The starting design is a nanobody that sits along a strand edge and a neighbouring loop of its target, a helix-turn-helix domain protein from Planctomycetia. All structures and binding outcomes here come from computational prediction, and none has been measured.

Target sequence: MTESETEYLTIKAACELLGVSHNTLRSWGAAEKIVEYRHPVNNYRLFRKDDVLELKERLANPQPNKSAPAKQRKAK

Starting nanobody: QVQLQESGGGLVQAGGSLRLSCAASGSGGTIEIMGWYRQAPGKQRELLASIDIGLNIYYADSVKDRFTISRDNAKNTVYLQINSLKPEDTAVYYCNSLVRLRPGVFKSYWGQGTQVTVSS

In silico complex, binder last:
Amino acid sequence: MTESETEYLTIKAACELLGVSHNTLRSWGAAEKIVEYRHPVNNYRLFRKDDVLELKERLANPQPNKSAPAKQRKAK
Amino acid sequence: QVQLQESGGGLVQAGGSLRLSCAASGSGGTIEIMGWYRQAPGKQRELLASIDIGLNIYYADSVKDRFTISRDNAKNTVYLQINSLKPEDTAVYYCNSLVRLRPGVFKSYWGQGTQVTVSS
């Protein structure tokens, strides 16, 4: 049921929340590090608020290196 | 908070027509875009048509010659006229709205859906 009420941010609002430039966020969208939504009726460029917040948290808390074969850990 | 209520679905023979309605109620911002999606069993939901507050319209290629979207801003209602129906059009049809809550912030709301069944 989370899909029934989804919040989205414009690129400007997402950049303000992340503390990054528009060029940086566009680059991340193109590299598929965050999903960019484009509405076909007016080409609005939008990002899900939850995805932006998750990305913000990952930038503040780098993930452990997954190449350590002796121990399997799920990233949170 | 915006609530969406679809109506107008039902059982129809191939070649027939239906007019779907979606009425938006509640408060919380400006309804920028309203649109129609459908989802058949076992398939992903697909966008069919959208109309924004300035009356710009988008149609998916699969339906653009048979479907017509319109919007009554005074009633906060969007309509979908669906003509020349085929059994392949059988699906649940969903209304969606994209509401501007404040500058830079939008919220998407979905209706519960209305069943359209096209018999051959």

Residues are numbered sequentially along each chain, without an antibody numbering scheme. The binder's CDR3 runs alongside the target's N-terminal strand: binder Gly104, Phe106, Ser108 and framework Trp110 make backbone hydrogen bonds to target Thr10, Tyr8, Thr6 and Ser4, respectively. Phe106 also rests against target Thr10, Tyr44 and Leu46, while binder Lys107 forms a salt bridge with target Glu5. Nearby, binder Ile33, Leu47, Ser50 and Tyr58 gather around the target's His39, Pro40 and Val41, and binder Glu32 and Arg100 hydrogen-bond to target Tyr44. This is the first working design, and each new design is built from and compared with the best so far.

With the working design as the baseline, R100Y/K107S sharply lowers predicted affinity. The CDR3 edits remove the arginine that bonds to target Tyr44 and the lysine that pairs with Glu5. No reliable pose emerges, so the new contacts are unknown and the two effects cannot be separated.

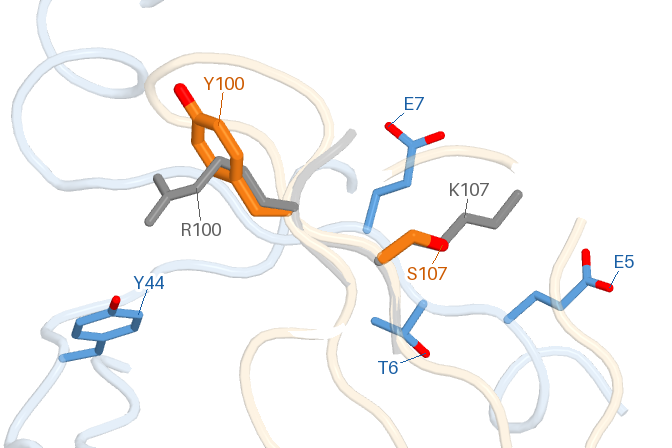
K107S and R100Y laid onto the earlier pose near target Glu5, Glu7 and Tyr44, with old side chains gray, new ones orange and target residues blue. The close-ups each come from a single predicted structure, whose polar contacts are dashed; a bond that most other predictions lack is treated as absent in the text.

With L98D/G104L/V105D/K107E, predicted binding deteriorates severely, and the binder again has no dependable placement. Binder Leu98 and Val105 had covered target Tyr8 and Leu9. Charging both, and putting a glutamate beside target Glu5 and Glu7, plausibly trades hydrophobic contact for repulsion.

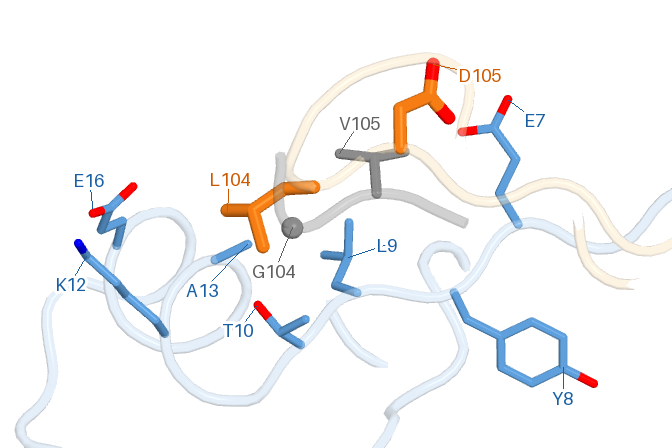
G104L and V105D laid onto the earlier pose near target Leu9, Thr10 and Lys12.

Swap in E32D/S108A and the binder ends up weaker in the prediction. In CDR1, the shorter Asp32 bonds to target His39 instead of Tyr44. Binder Ala108 keeps the backbone bond to target Thr6 but loses contact with Tyr8, and binder Ser50 and Tyr58 slip off the target loop. Either edit could be responsible.

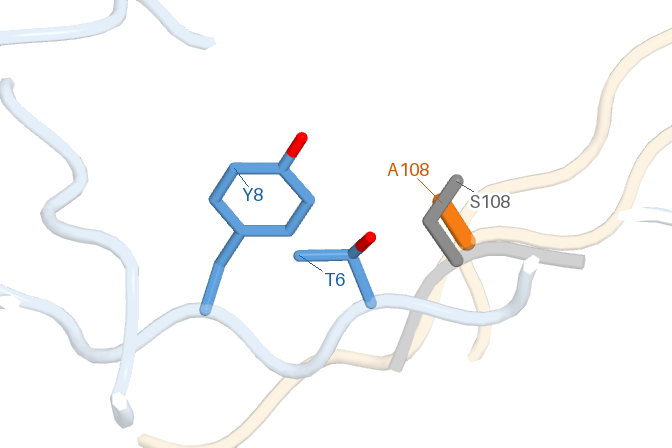
S108A beside target Thr6 and Tyr8.

Judged against the working design, D52N/N56D/I57T/P103E confers improved predicted binding. In CDR2, Asp52 only grazed target Val41 and Asn42, whereas Asn52 lies against both and hydrogen-bonds to Asn42. An amide can donate as well as accept hydrogen bonds, which may suit this neutral loop. The other three edited residues remain peripheral. Binder Ile33 gains contact with target Asn42 and Tyr44, and binder Leu98 with His39, although binder Ser50 loosens from Val41. Asn52 is the likeliest contributor but is not tested alone. All four edits enter the working design.

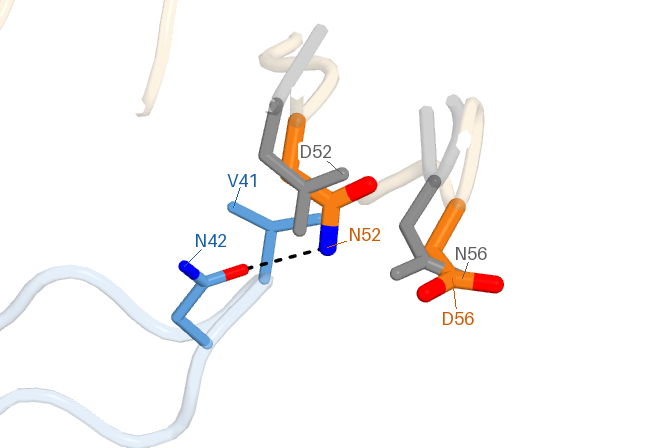
D52N and N56D beside target Val41 and Asn42.

For this binder, S108R hinders predicted binding. Arginine keeps serine's contacts with target Thr6 and Tyr8, but binder Leu98 leaves target His39 and binder Arg45 loses its salt bridge to target Glu3. The long side chain may disturb the fit around it.

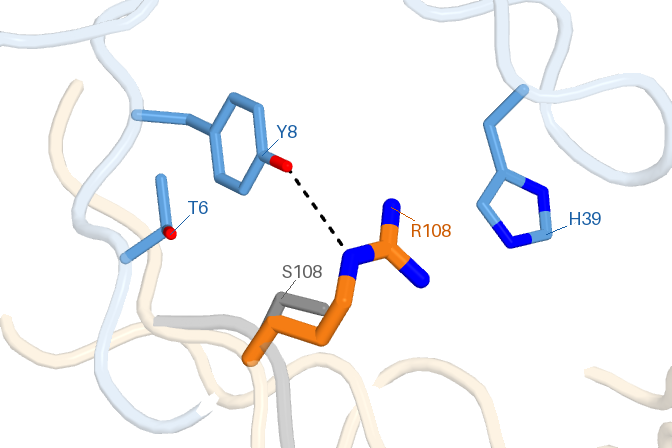
S108R near target Thr6, Tyr8 and His39.

Relative to the working design, G54D/K107L raises predicted affinity. Position 54 in CDR2 has no persistent target contact before or after. Lys107 lay across target Glu5 and Glu7, and Leu107 rests on Glu7, perhaps against the nonpolar stem of that side chain. Binder Val105 now reaches Glu7 too, and binder Glu32 bonds to target Tyr44, while the Arg45 salt bridge is lost. Both edits are carried forward, with the credit undivided.

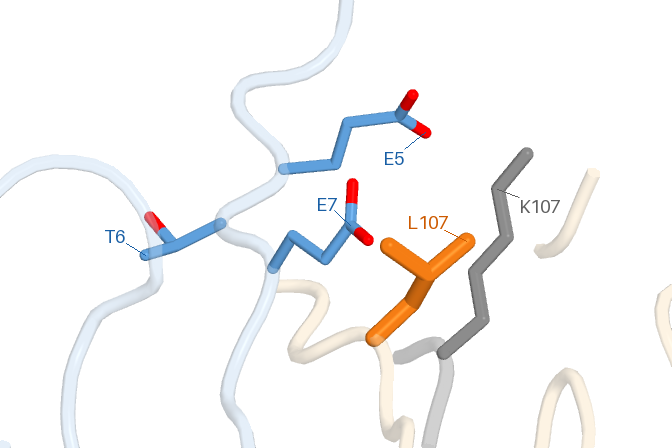
K107L beside target Glu5, Thr6 and Glu7.

With I33N/D56M/Y58W/S108D, modelled binding falls steeply. Binder Ile33 touched target His39, Val41, Asn42 and Tyr44. Asn33 hydrogen-bonds to His39 and Asn42 but gives up Tyr44. Binder Trp58 holds target Pro40 without Val41, Met56 stays marginal, and binder Asn52 loses its bond to Asn42. Asp108 adds a bond to the backbone of target Thr6. The new polar bonds apparently do not repay the lost packing.

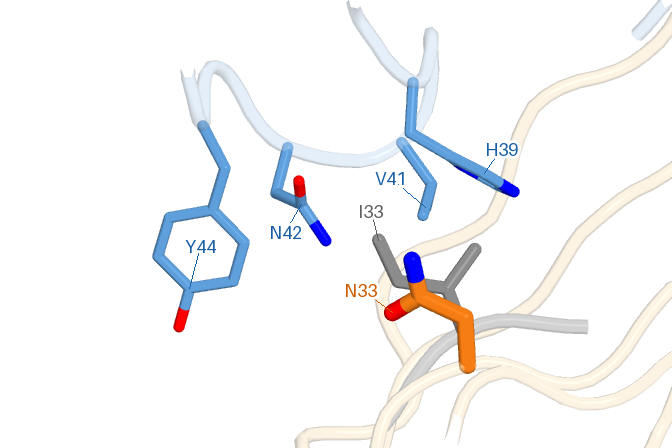
I33N among target His39, Val41, Asn42 and Tyr44.

Introduce D56S/F106L and the binder is expected to be much weaker, with no trustworthy pose. Binder Asp56 only brushed target Val41, so suspicion falls on Phe106. Leucine is also hydrophobic, but may not fill the space that the ring occupies among target Thr10, Tyr44 and Leu46.

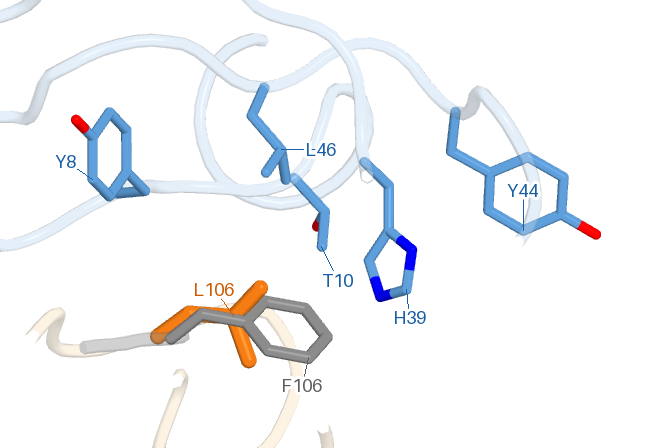
F106L near target Tyr8, Thr10, Tyr44 and Leu46.

Compared with the working design, I51K/L107Y confers greatly diminished predicted binding. Binder Ile51 hardly met target Val41, but this position usually faces a nanobody's core, where lysine could be disruptive. Tyr107 replaces the leucine on target Glu7 with a bulky ring. Without a reliable pose, the cause stays open.

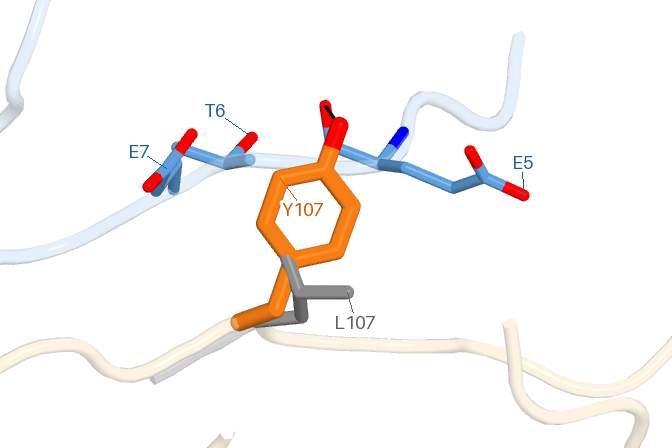
L107Y near target Glu5, Thr6 and Glu7.

Here D54G/T57I/R100L/L107K hinders computed binding. The two CDR2 reversions change little locally, and Leu100 loses the arginine's light touch on target Tyr44. Lys107 restores the salt bridge to target Glu5, yet binder Glu32 loses its bond to Tyr44 and binder Leu98 leaves target His39 and Leu46. An attractive charge pair does not ensure a better interface overall.

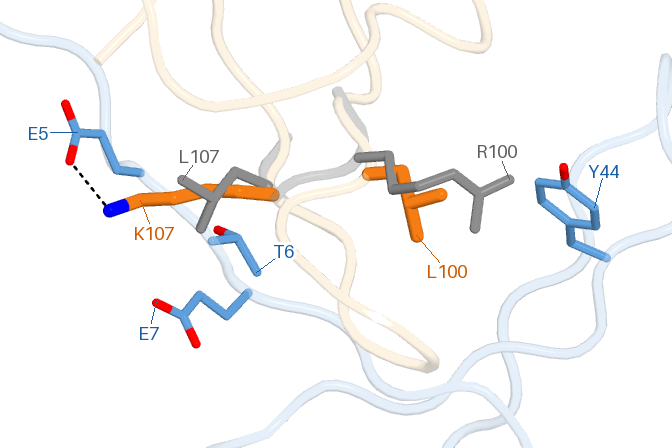
L107K and R100L with target Glu5, Glu7 and Tyr44.

Taking the working design as the baseline, V99T raises predicted affinity. Neither valine nor threonine at this CDR3 position stays in contact with the target, so the contacts do not explain the gain. Threonine keeps the branched shape and adds a hydroxyl, which might help the loop's own structure. The edit joins the working design.

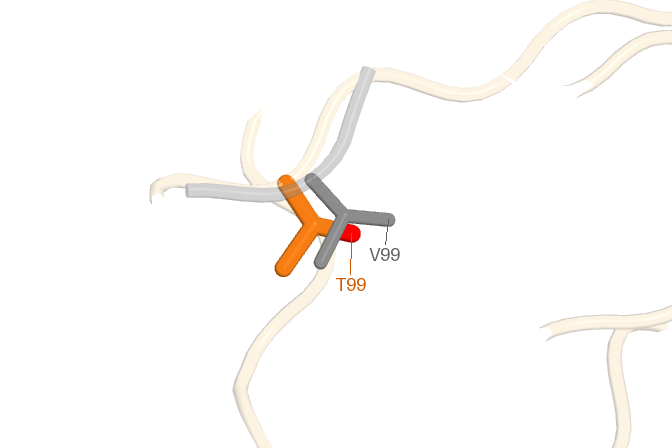
V99T, with no target residue close enough to be drawn.

With E32Y/Y58R/N96T/S108D, predicted binding deteriorates greatly and no convincing pose is found. The edits remove the glutamate that bonds to target Tyr44, replace the ring on Pro40 and Val41 with a charge, and place an acid beside Tyr8. Binder Asn96 only skimmed target His39. Several disruptions may be adding up.

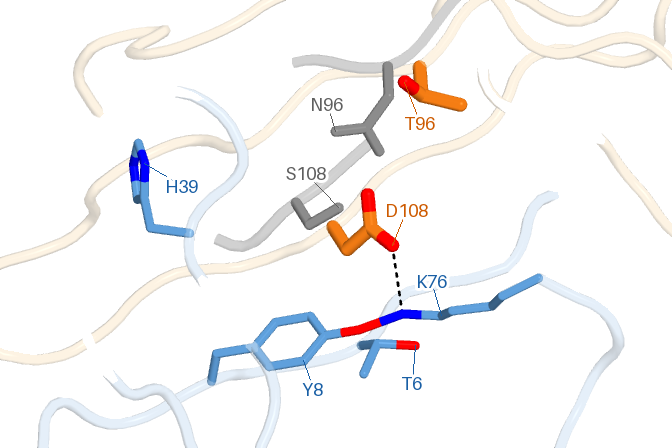
S108D and N96T near target Thr6, Tyr8, His39 and Lys76.

Swap in S108L and the model gives a far weaker binder. Leucine preserves the backbone bond to target Thr6 and the contact with Tyr8, but binder Leu98 comes away from target His39 and Leu46. Arginine here also cost the His39 contact, which suggests that bulk at 108, charged or hydrophobic, displaces neighbouring packing.

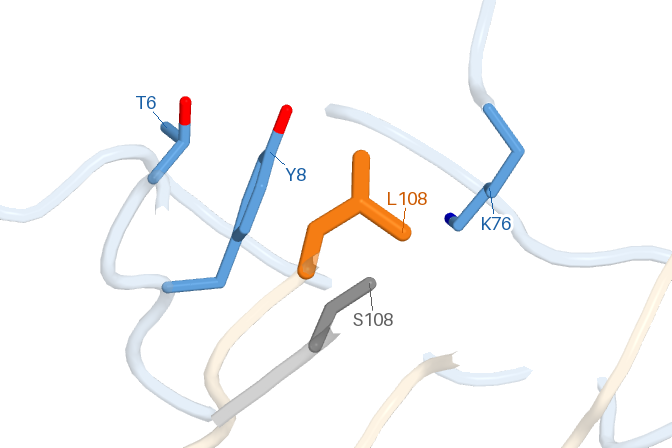
S108L near target Thr6, Tyr8 and Lys76.

Judged against the working design, Y58V/L107Y confers much poorer predicted binding. Binder Val58 still touches target Pro40 and Val41. Tyr107 hydrogen-bonds to target Glu7 but loses the contact with Glu5 that leucine makes in the current model. Binder Trp110 gains contact with target Ser4, while binder Leu47 and Leu98 lose target Pro40 and His39, suggesting a looser hold on the loop.

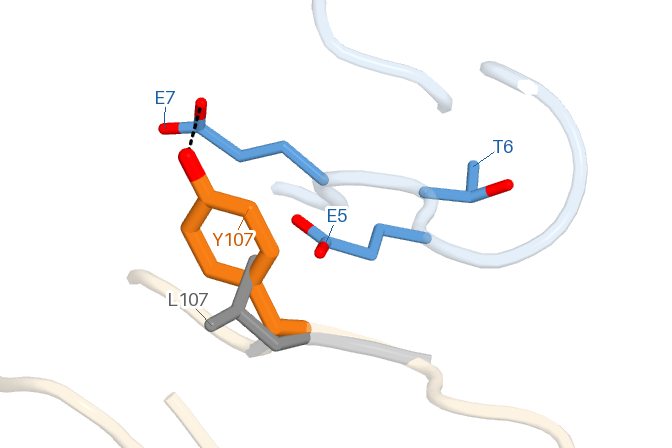
L107Y beside target Glu5, Thr6 and Glu7.

For this binder, N52S/G104D strongly hinders predicted binding. Ser52 stays on target Val41 but loses the bond to Asn42, and binder Ile33 leaves target Tyr44. Asp104 keeps glycine's backbone bond to target Thr10, adds another hydrogen bond there and reaches Lys12 and Ala13. The lost bond at 52, or a side chain where CDR3 may need glycine's flexibility, could outweigh these additions.

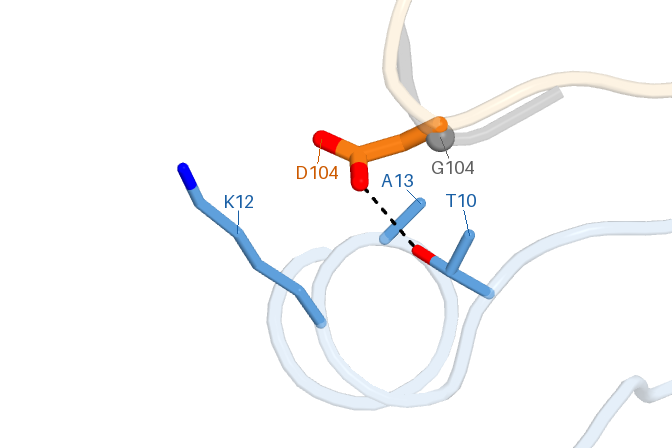
G104D beside target Thr10, Lys12 and Ala13.

Against the working design, G104Y/L107Y lowers predicted affinity by a wide margin. Both tyrosines retain the old contacts and add hydrogen bonds, Tyr104 to target Lys12 and Tyr107 to Glu7. Binder Arg102 even moves away from the like charge of target Lys49. These contacts do not account for the loss, though strain in CDR3 is one possibility.

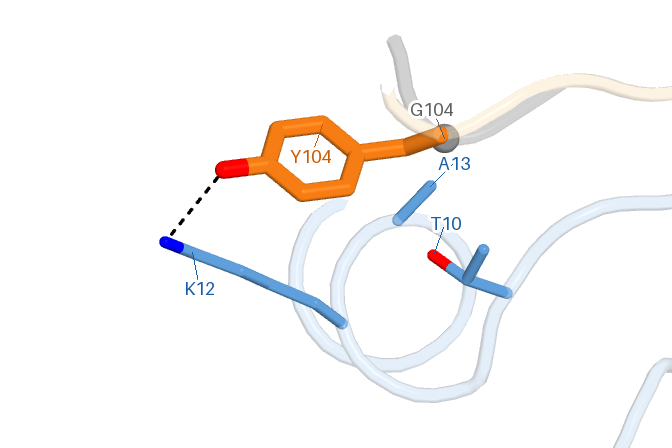
G104Y beside target Thr10, Lys12 and Ala13.

With Y58A, predicted binding worsens. Alanine in this CDR2 position still touches target Pro40 and Val41, but a methyl group offers much less surface than a ring. Because this edit stands alone, it suggests that tyrosine's broad coverage of the loop matters.

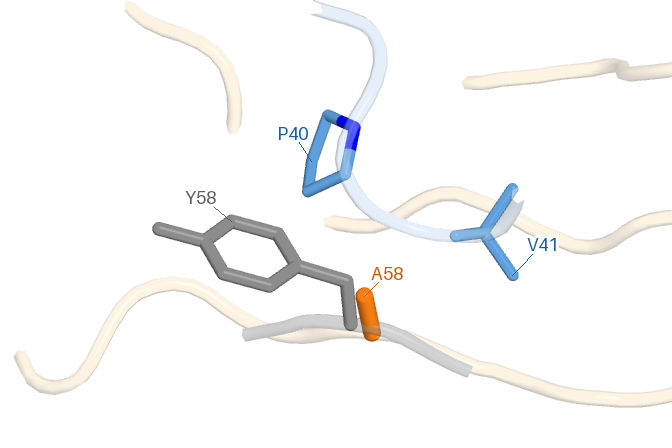
Y58A beside target Pro40 and Val41.

Put in S50R/L98R/V105A/S108E and the binder is predicted to be much weaker, with its placement unresolved. Arg98 brings charge where leucine nestled among target His39, Tyr44 and Leu46, and Ala105 shrinks the side chain covering Glu7 and Leu9. Arg50 and Glu108 replace small serines near target Val41 and Tyr8. Crowding and buried charge are both plausible causes.

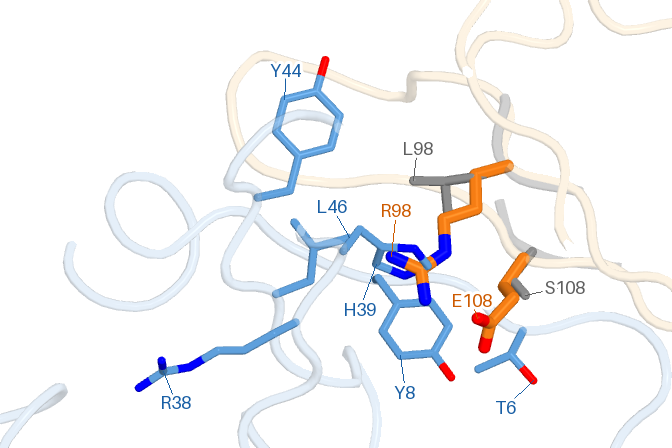
S108E and L98R laid onto the earlier pose near target Tyr8, His39, Tyr44 and Leu46.

The best design overall carries D52N/G54D/N56D/I57T/V99T/P103E/K107L. It has a confidently modelled interface and is predicted to bind far better than the start.

Final nanobody: QVQLQESGGGLVQAGGSLRLSCAASGSGGTIEIMGWYRQAPGKQRELLASINIDLDTYYADSVKDRFTISRDNAKNTVYLQINSLKPEDTAVYYCNSLTRLREGVFLSYWGQGTQVTVSS

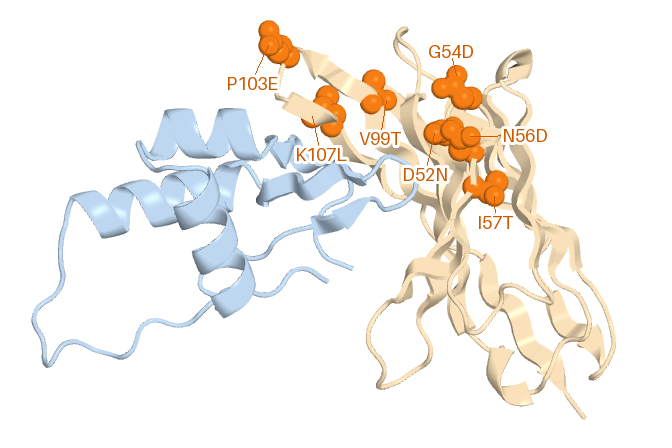
The whole final complex, with the target pale blue, the binder pale orange and the side chains that differ from the start as orange spheres.

The predictions favor a binder that pairs its CDR3 backbone with the target's N-terminal strand through positions 104, 106, 108 and 110, while covering the patch around target His39, Tyr44 and Leu46 with hydrophobic Ile33, Leu98 and Phe106. Along the strand, they favor glycine at 104, valine at 105, leucine at 107 and a small serine at 108. At the target's loop, they favor binder Tyr58 over Pro40 and Val41 and binder Asn52 bonding to Asn42, with binder Glu32 and Arg100 bonding to nearby Tyr44. Threonine is preferred at 99, away from the contact surface.

Single edits argue most directly against bulk at 108 and against trimming Tyr58 to alanine. Charge at 98, a larger residue at 104, tyrosine at 107 and replacement of Ile33 or Phe106 also accompany poor predictions, though only in combination with other edits. Throughout, the predictions give little reward to an extra hydrogen bond or salt bridge when the surrounding packing is lost.